# Fitting a minibinder to the strand edge of an oxidoreductase

A tyrosine stands at the end of an exposed strand, offering a partner both a backbone to pair with and a ring to lean on. It belongs to our target, a bacterial pyruvate/ketoisovalerate oxidoreductase catalytic domain-containing protein.

Here is the target: MPDSNGNLTSATTQVRFGGVGGQGIVLAGRLLGKAAALFDDKEAVVTQTYGPEARGGAARTDVIISDSTVDYPFVTNADVLAVLFQEAYGKFRPGLKPGGTLIFDEGLVQPGADDKAVRGVPATKIAEELGNRLAANVVILGYLVGKTGVVSRESVEEAIRATLKEKIVDLNLQALDAGIKLAQSNGSS

And here is the starting binder, 86 residues long: EFELIFIYPFRKKPNEKNKKVEKKFDDAFDKLEKSKKFSPKAVEKYNEEMNKLKKMLEQAKDKKEKRKIMKEMQKAFEKFVKEAFQ

Backbone model:
Amino acid sequence: MPDSNGNLTSATTQVRFGGVGGQGIVLAGRLLGKAAALFDDKEAVVTQTYGPEARGGAARTDVIISDSTVDYPFVTNADVLAVLFQEAYGKFRPGLKPGGTLIFDEGLVQPGADDKAVRGVPATKIAEELGNRLAANVVILGYLVGKTGVVSRESVEEAIRATLKEKIVDLNLQALDAGIKLAQSNGSS
Amino acid sequence: EFELIFIYPFRKKPNEKNKKVEKKFDDAFDKLEKSKKFSPKAVEKYNEEMNKLKKMLEQAKDKKEKRKIMKEMQKAFEKFVKEAFQ
Repeated sequence: MPDSNGNLTSATTQVRFGGVGGQGIVLAGRLLGKAAALFDDKEAVVTQTYGPEARGGAARTDVIISDSTVDYPFVTNADVLAVLFQEAYGKFRPGLKPGGTLIFDEGLVQPGADDKAVRGVPATKIAEELGNRLAANVVILGYLVGKTGVVSRESVEEAIRATLKEKIVDLNLQALDAGIKLAQSNGSS
Repeated sequence: EFELIFIYPFRKKPNEKNKKVEKKFDDAFDKLEKSKKFSPKAVEKYNEEMNKLKKMLEQAKDKKEKRKIMKEMQKAFEKFVKEAFQ
């Protein structure tokens, strides 16, 4: 949280990705956590639930990022909720902090009345236009990075290069770029 | 049902030693993403240890103790990865 002058000091950010199996929410959390810890000089903890929900129900991947130390490794109330599945929106929306950032794939999630003013992200559409709908998770990640600045763009690019097979790096860098640019456009209006 | 926890203790760019740790971590994620089933015995051991560690974390008084407990949580995760795919 920023101090009275708007400066971030000892900030800890709680991020939740919600989805269903096959949407790559684990990869999104892995990339964000790696970007923070290995390339942006922060501490990060990634957690993922496994169980009955993983059999086609709503699943989550959580990332705690701190400018100093992570003193508690679990998301309690999210600062950022990014959802790619309608059931995940319903399940995890109550845990978003008041004033927290909601991000959703508008092609897959219809927000409730309290969130009607929140502009959606056409993440699946963008990913399809880039050539692979499976990159929608990285479009969402890019939007999150552009919207929040929780890690630098460069740190996520390094995480992508370090993690993904060479042949899919360019596609995912394009997906990241598209998400970041969209966040900048939505924030400037 | 259970929570797997991955702690990134590094604040520095990868070097040869860090690349080895990063690869171990990447291999664990890849196995977990591809798995349909985990050993019930490995899950039970992990849940028991994590429940103990969560209680200790809630009772911890200072950052040094909290960080020690979180390091043990990471060790529990590493042990789970070794045992889960039998």

Every structure here is computed, and every outcome is inferred from those structures, with nothing measured.

The binder lays its first strand along the target strand that runs from Glu43 to Tyr50. Its first helix faces the target's Arg30 and Lys34, while its other two helices meet the target loop from Thr69 to Phe74. Each trial alters the best design so far, which we call the parent sequence.

## 1. L32F

Leu32, in the binder's first helix, only grazes the target's Tyr50. How does L32F change affinity? The prediction leaves it about where it was, so the parent sequence stays.

Phe32 also only grazes the tyrosine. A larger ring seems to add little from a position so far out on the margin.

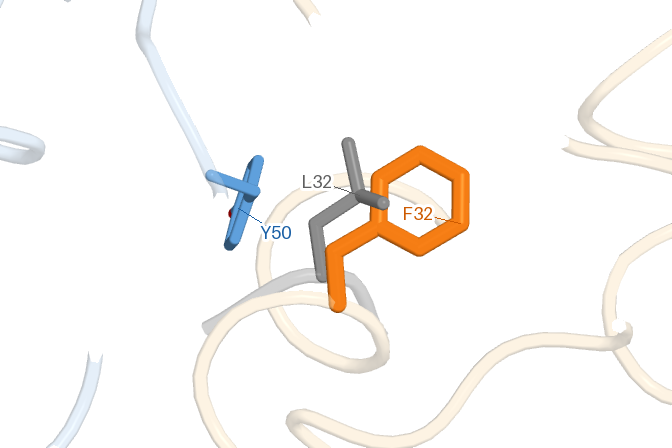
L32F beside the target's Tyr50, with the old side chain in gray, the new one in orange and the target residue in blue. These views use one predicted model apiece and draw its polar contacts as dashes; some don't hold up in repeat predictions, and the text doesn't count them.

## 2. L4I

Leu4, on the binder's strand, makes a backbone hydrogen bond with the target's Gln48 and rests against its Tyr50. Does L4I improve the fit at the interface? Yes, predicted binding improves, and the swap enters the parent sequence.

Ile4 keeps the hydrogen bond and packs against Gln48 itself, while the binder's Glu3 settles onto the target's Thr47. Isoleucine branches close to the backbone and favors strands, so it may steady the pairing.

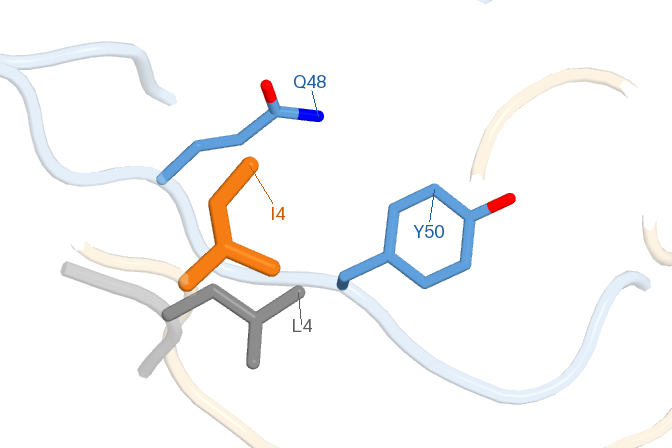
L4I with the target's Gln48 and Tyr50.

## 3. I7V

Farther along the binder's strand, Ile7 sits against the target's Val45. Is I7V predicted to make the better binder? No, it is predicted to be worse, and we keep Ile7.

Val7 still touches Val45, but the binder's Glu3 leaves the target's Thr47, and the binder's Ile5 leaves the target's Phe74. Removing a single carbon may loosen the strand's seating, despite new contacts in the following loop.

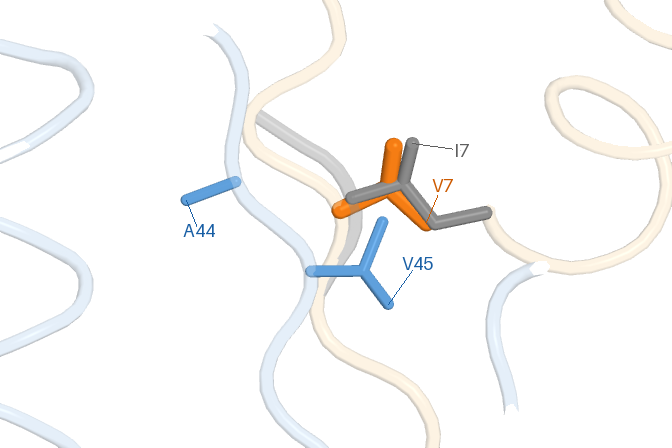
I7V with the target's Ala44 and Val45.

## 4. I5W

The binder's Ile5 nestles between Val45 and Thr47 on the target's strand and Pro73 and Phe74 on its loop. Is I5W an upgrade over the parent sequence? No, it is a predicted downgrade and is dropped.

Trp5 loses Val45 while keeping the other partners, and the binder's Glu3 and Ile4 lose packing against the target's strand. The indole is probably too bulky for this niche.

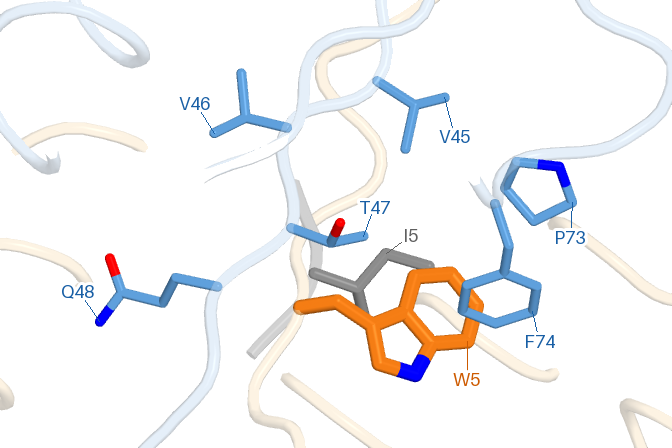
I5W among the target's Val45, Thr47, Pro73 and Phe74.

## 5. E1K+R67Q

The binder's terminal Glu1 brushes the target from Thr49 to Pro52, and its Arg67, in the third helix, forms a salt bridge with the target's Glu43. After E1K+R67Q, how well does it bind? Less well than before, by prediction, so neither swap is kept.

Lys1 remains peripheral. Gln67 gives up the salt bridge for hydrogen bonds to the target's Asp71 and Val70 backbone, and the binder's Ile5 slips off the target's Val45 and Pro73. The lost charge pair may matter, but we cannot separate the two swaps.

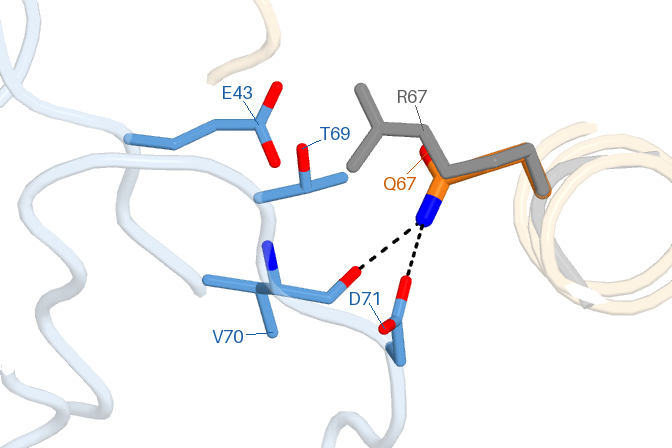
R67Q with the target's Glu43, Thr69, Val70 and Asp71.

## 6. I7N

Return to the binder's Ile7, lying against the target's Val45. Would you call I7N better, worse or a tie? The prediction says worse, and isoleucine stays.

Asn7 still reaches Val45, but the binder's Ile5 again loses the target's Phe74. A polar amide is a poor companion for valine. Together with I7V, this suggests that the position needs both isoleucine's size and its hydrophobic surface.

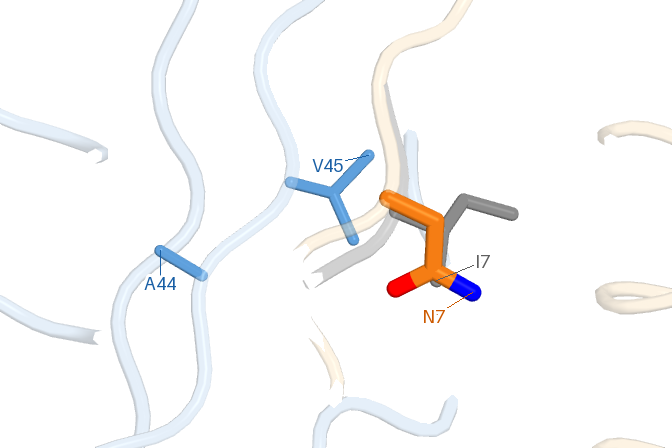
I7N with the target's Ala44 and Val45.

## 7. K36E

Lys36 lies in a binder loop and has no lasting contact with the target. What does K36E, a charge reversal, do to affinity? It is predicted to lower it, so we keep the lysine.

Glu36 finds no partner either. The binder's strand loses packing on the target's Thr47 and Phe74, but the contacts do not explain how this swap would cause that.

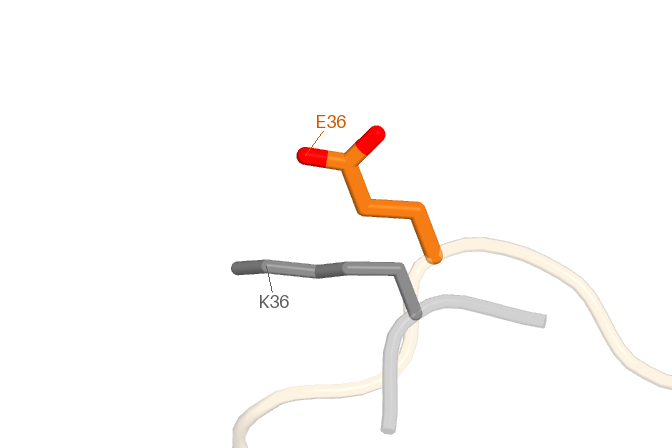
K36E, with no target residue near enough to be drawn.

## 8. F29W+E58N

Phe29, in the binder's first helix, lies against the target's Val26 and Arg30. Glu58, in the binder's second helix, hydrogen-bonds to the target's Tyr72. Does F29W+E58N make the surfaces more complementary? Yes, modelled binding improves, and both swaps join the parent sequence.

Trp29 keeps Arg30 and trades Val26 for the target's Val46, so it spans the target's helix and strand. Asn58 preserves the bond to Tyr72, and the binder's Arg67 gains packing on the target's Thr69. The broader ring is a plausible reason, though shedding a negative charge could also help, and neither swap is tested alone.

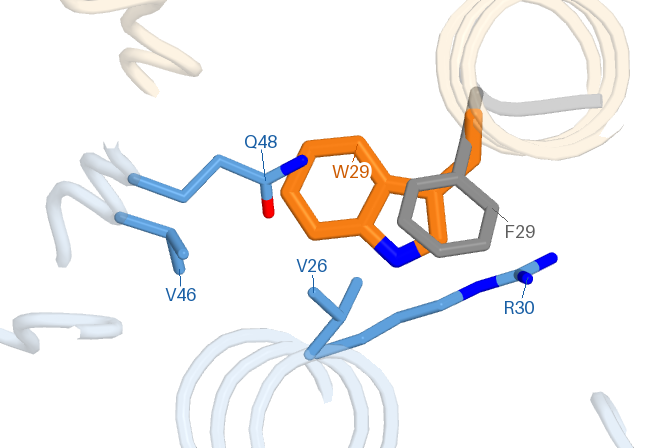
F29W with the target's Val26, Arg30, Val46 and Gln48.

## 9. E3P

Glu3, on the binder's strand, touches the target's Thr47 and Phe74 and forms a salt bridge with its Arg60, while sitting near its like-charged Asp62. Should we expect E3P to be the better binder? No, it is predicted to be far worse and is discarded.

Pro3 merely skims the target's Gln48 and Phe74, and the salt bridge is gone. Proline also lacks a backbone amide hydrogen and fits regular strands badly. Since the residues on either side pair with the target, the swap probably costs both a charge pair and good strand geometry.

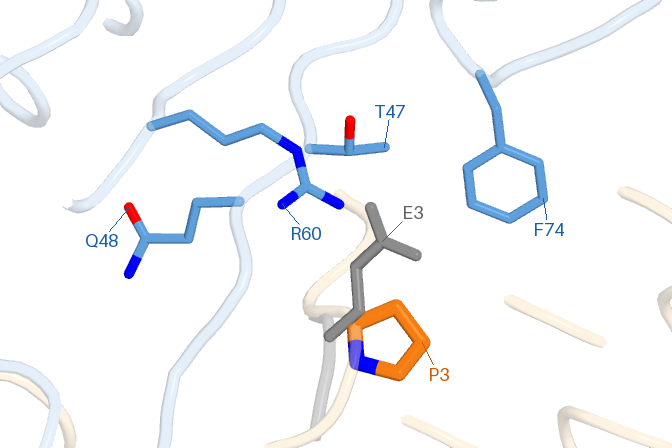
E3P with the target's Thr47, Gln48, Arg60 and Phe74.

## 10. F10Y+M70L

The binder's loop residue Phe10 leans on the target's Glu43. Met70, in the binder's third helix, covers the target's Val70, Asp71 and Pro73. Is F10Y+M70L a step up for binding? No, it is a predicted step down, and the parent sequence stands.

Tyr10 still meets Glu43, but Leu70 reaches only Pro73. Methionine's long, flexible chain may follow this loop better than branched leucine does, although the tyrosine could share the blame.

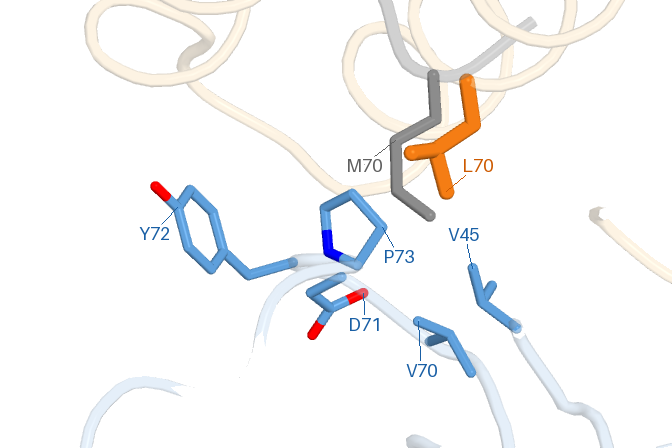
M70L with the target's Val45 and its loop from Val70 to Pro73.

## 11. Y8M

Just past the binder's strand, Tyr8 spreads over Gly33, Lys34, Ala37 and Leu38 of the target's helix, and both touches and pairs backbones with the target's Ala44. How well does the design bind after Y8M? Predicted binding weakens, so Tyr8 remains.

Met8 holds on to Lys34 alone, and packing thins along the binder's strand. A flat ring seems to cover the small glycine and alanine residues here in a way that a slender chain cannot.

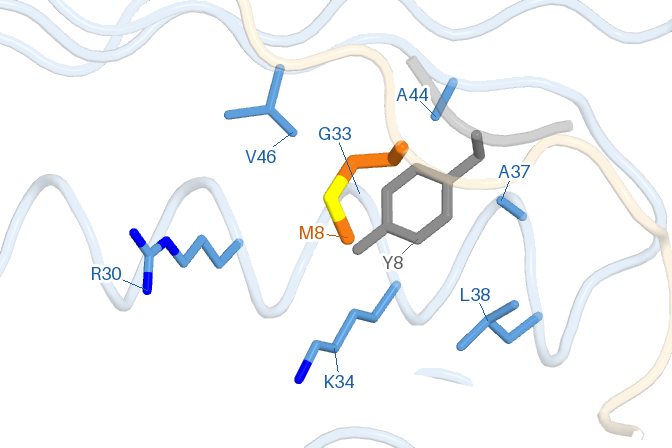
Y8M with target residues including Gly33, Lys34, Ala37, Leu38 and Ala44.

## 12. F10Y+R11E

The binder's loop neighbors Phe10 and Arg11 both engage the target's Glu43, the first by packing and the second through a backbone hydrogen bond. Is F10Y+R11E better, worse or a tie? Worse, as computed, and both swaps are left behind.

Tyr10 touches the target's Lys42 as well as Glu43, but Glu11 loses the hydrogen bond and only brushes the target's Ala37 and Leu38. An acid may be unwelcome near the target's Asp41 and Glu43, though its effect is not isolated.

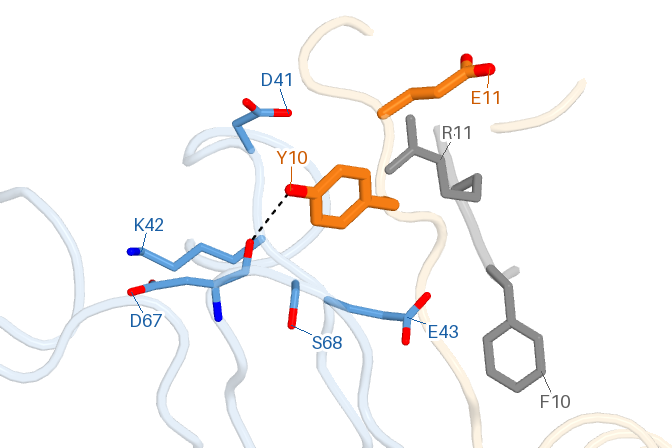
F10Y+R11E near the target's Asp41, Lys42, Glu43, Asp67 and Ser68, with the old binder laid onto the new pose.

## 13. P9F

Pro9, in the same binder loop, has no steady partner on the target. Which way does P9F move affinity? Down, according to the prediction, so proline stays.

Phe9 finds the target's Val45, but the pose shifts. The binder's Ile4 now pairs with the target's Tyr50, displacing the binder's Phe2, and the binder's Phe6 pairs with the target's Gln48. The strand has slid by two residues. Proline may help set the register by marking where the strand must stop.

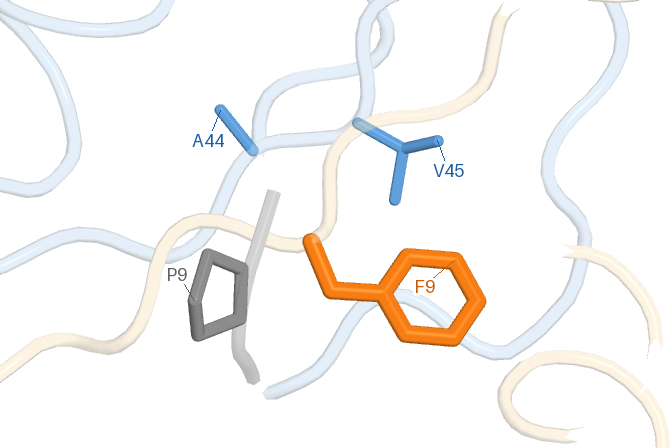
P9F with the target's Ala44 and Val45, the old binder laid onto the new pose.

## 14. F2L

Phe2 opens the binder's strand, pairing backbones with the target's Tyr50 and packing against it. Does F2L improve the match? No, predicted binding is about the same, and the parent sequence is retained.

Leu2 preserves both interactions, which suggests that a sizeable hydrophobic side chain serves here with or without a ring.

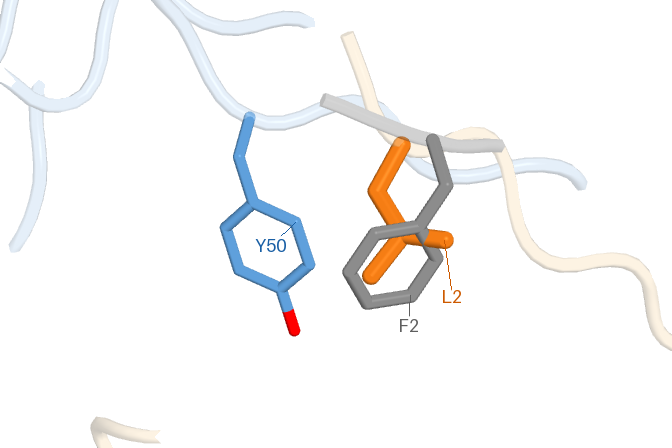
F2L with the target's Tyr50.

## 15. I4R+F10Y

In the current parent sequence, Ile4 pairs with the target's Gln48 and packs against both it and Tyr50, while the binder's Phe10 rests on the target's Glu43. Is I4R+F10Y predicted to bind better? No, it is predicted to bind worse, and we keep neither swap.

Arg4 retains those contacts and even adds a hydrogen bond to Gln48, while Tyr10 scarcely reaches the target's Lys42 and Glu43. Losing isoleucine's strand preference may hurt. However, every variant containing F10Y has fared worse, so we cannot pin this on arginine.

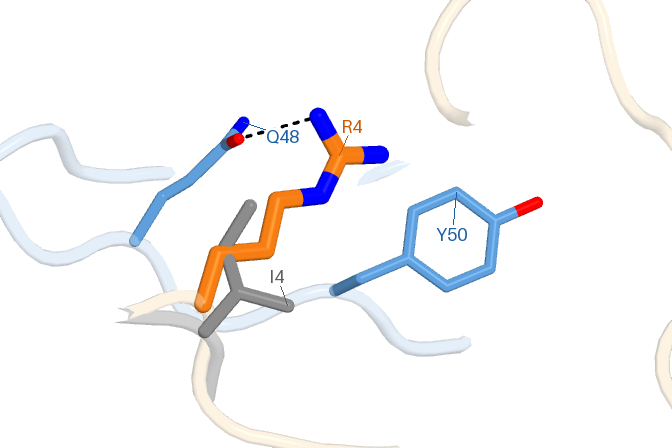
I4R with the target's Gln48 and Tyr50.

## 16. L57I+K63P

Leu57, in the binder's second helix, contacts the target's Tyr72 and Pro73. Lys63, in the binder's third, lies against the target's Asp71. Is L57I+K63P an upgrade? No, it is a predicted sideways move and is not carried forward.

Ile57 keeps only Tyr72, and Pro63 hardly meets Asp71. The lost contacts may be dispensable, and proline is often tolerated near the start of a helix.

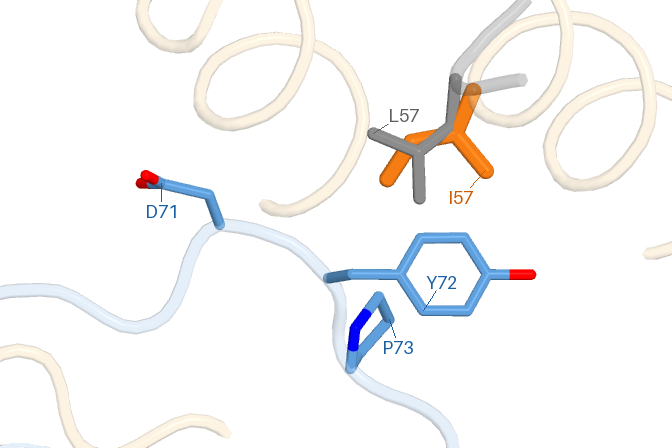
L57I with the target's Asp71, Tyr72 and Pro73.

## What does this target want?

The best design carries L4I+F29W+E58N. It is predicted to bind better than the starting design, and its interface is modelled with confidence.

Here is its sequence: EFEIIFIYPFRKKPNEKNKKVEKKFDDAWDKLEKSKKFSPKAVEKYNEEMNKLKKMLNQAKDKKEKRKIMKEMQKAFEKFVKEAFQ

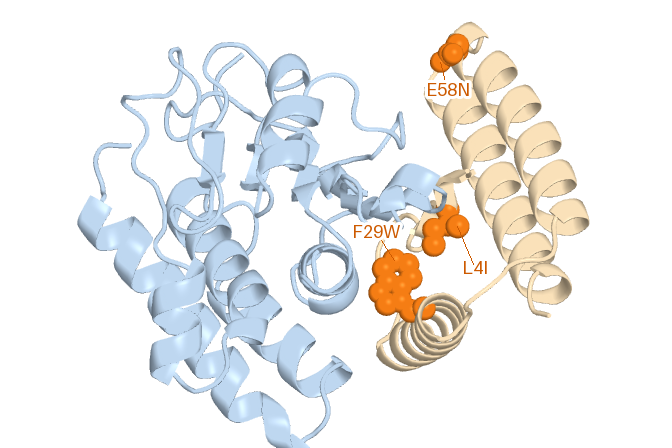
The whole final complex, with the target in pale blue, the binder in pale orange and the side chains that differ from the start as orange spheres.

The predictions favor a binder strand whose positions 2, 4, 6 and 8 pair with the target's Tyr50, Gln48, Val46 and Ala44. Along it they favor phenylalanine or leucine at 2, glutamate at 3 facing the target's Arg60, isoleucine at 4, 5 and 7, and tyrosine at 8 against the target's helix, followed by proline.

Around that strand, the favored design sets Trp29 between the target's Arg30 and Val46, and Met70 against the target's loop. Its Glu22, Asp26 and Asp30 answer the target's basic Arg30 and Lys34, and its Arg67 answers the target's Glu43, though none of these binder residues is tested on its own.

What should you avoid? Above all, the predictions disfavor proline at binder position 3. They also go against a bulky ring at 5, a smaller or polar side chain at 7, a slender one at 8, phenylalanine at 9 and, for unclear reasons, an acid at 36. An added contact seems to be worth little if the strand loses its seat.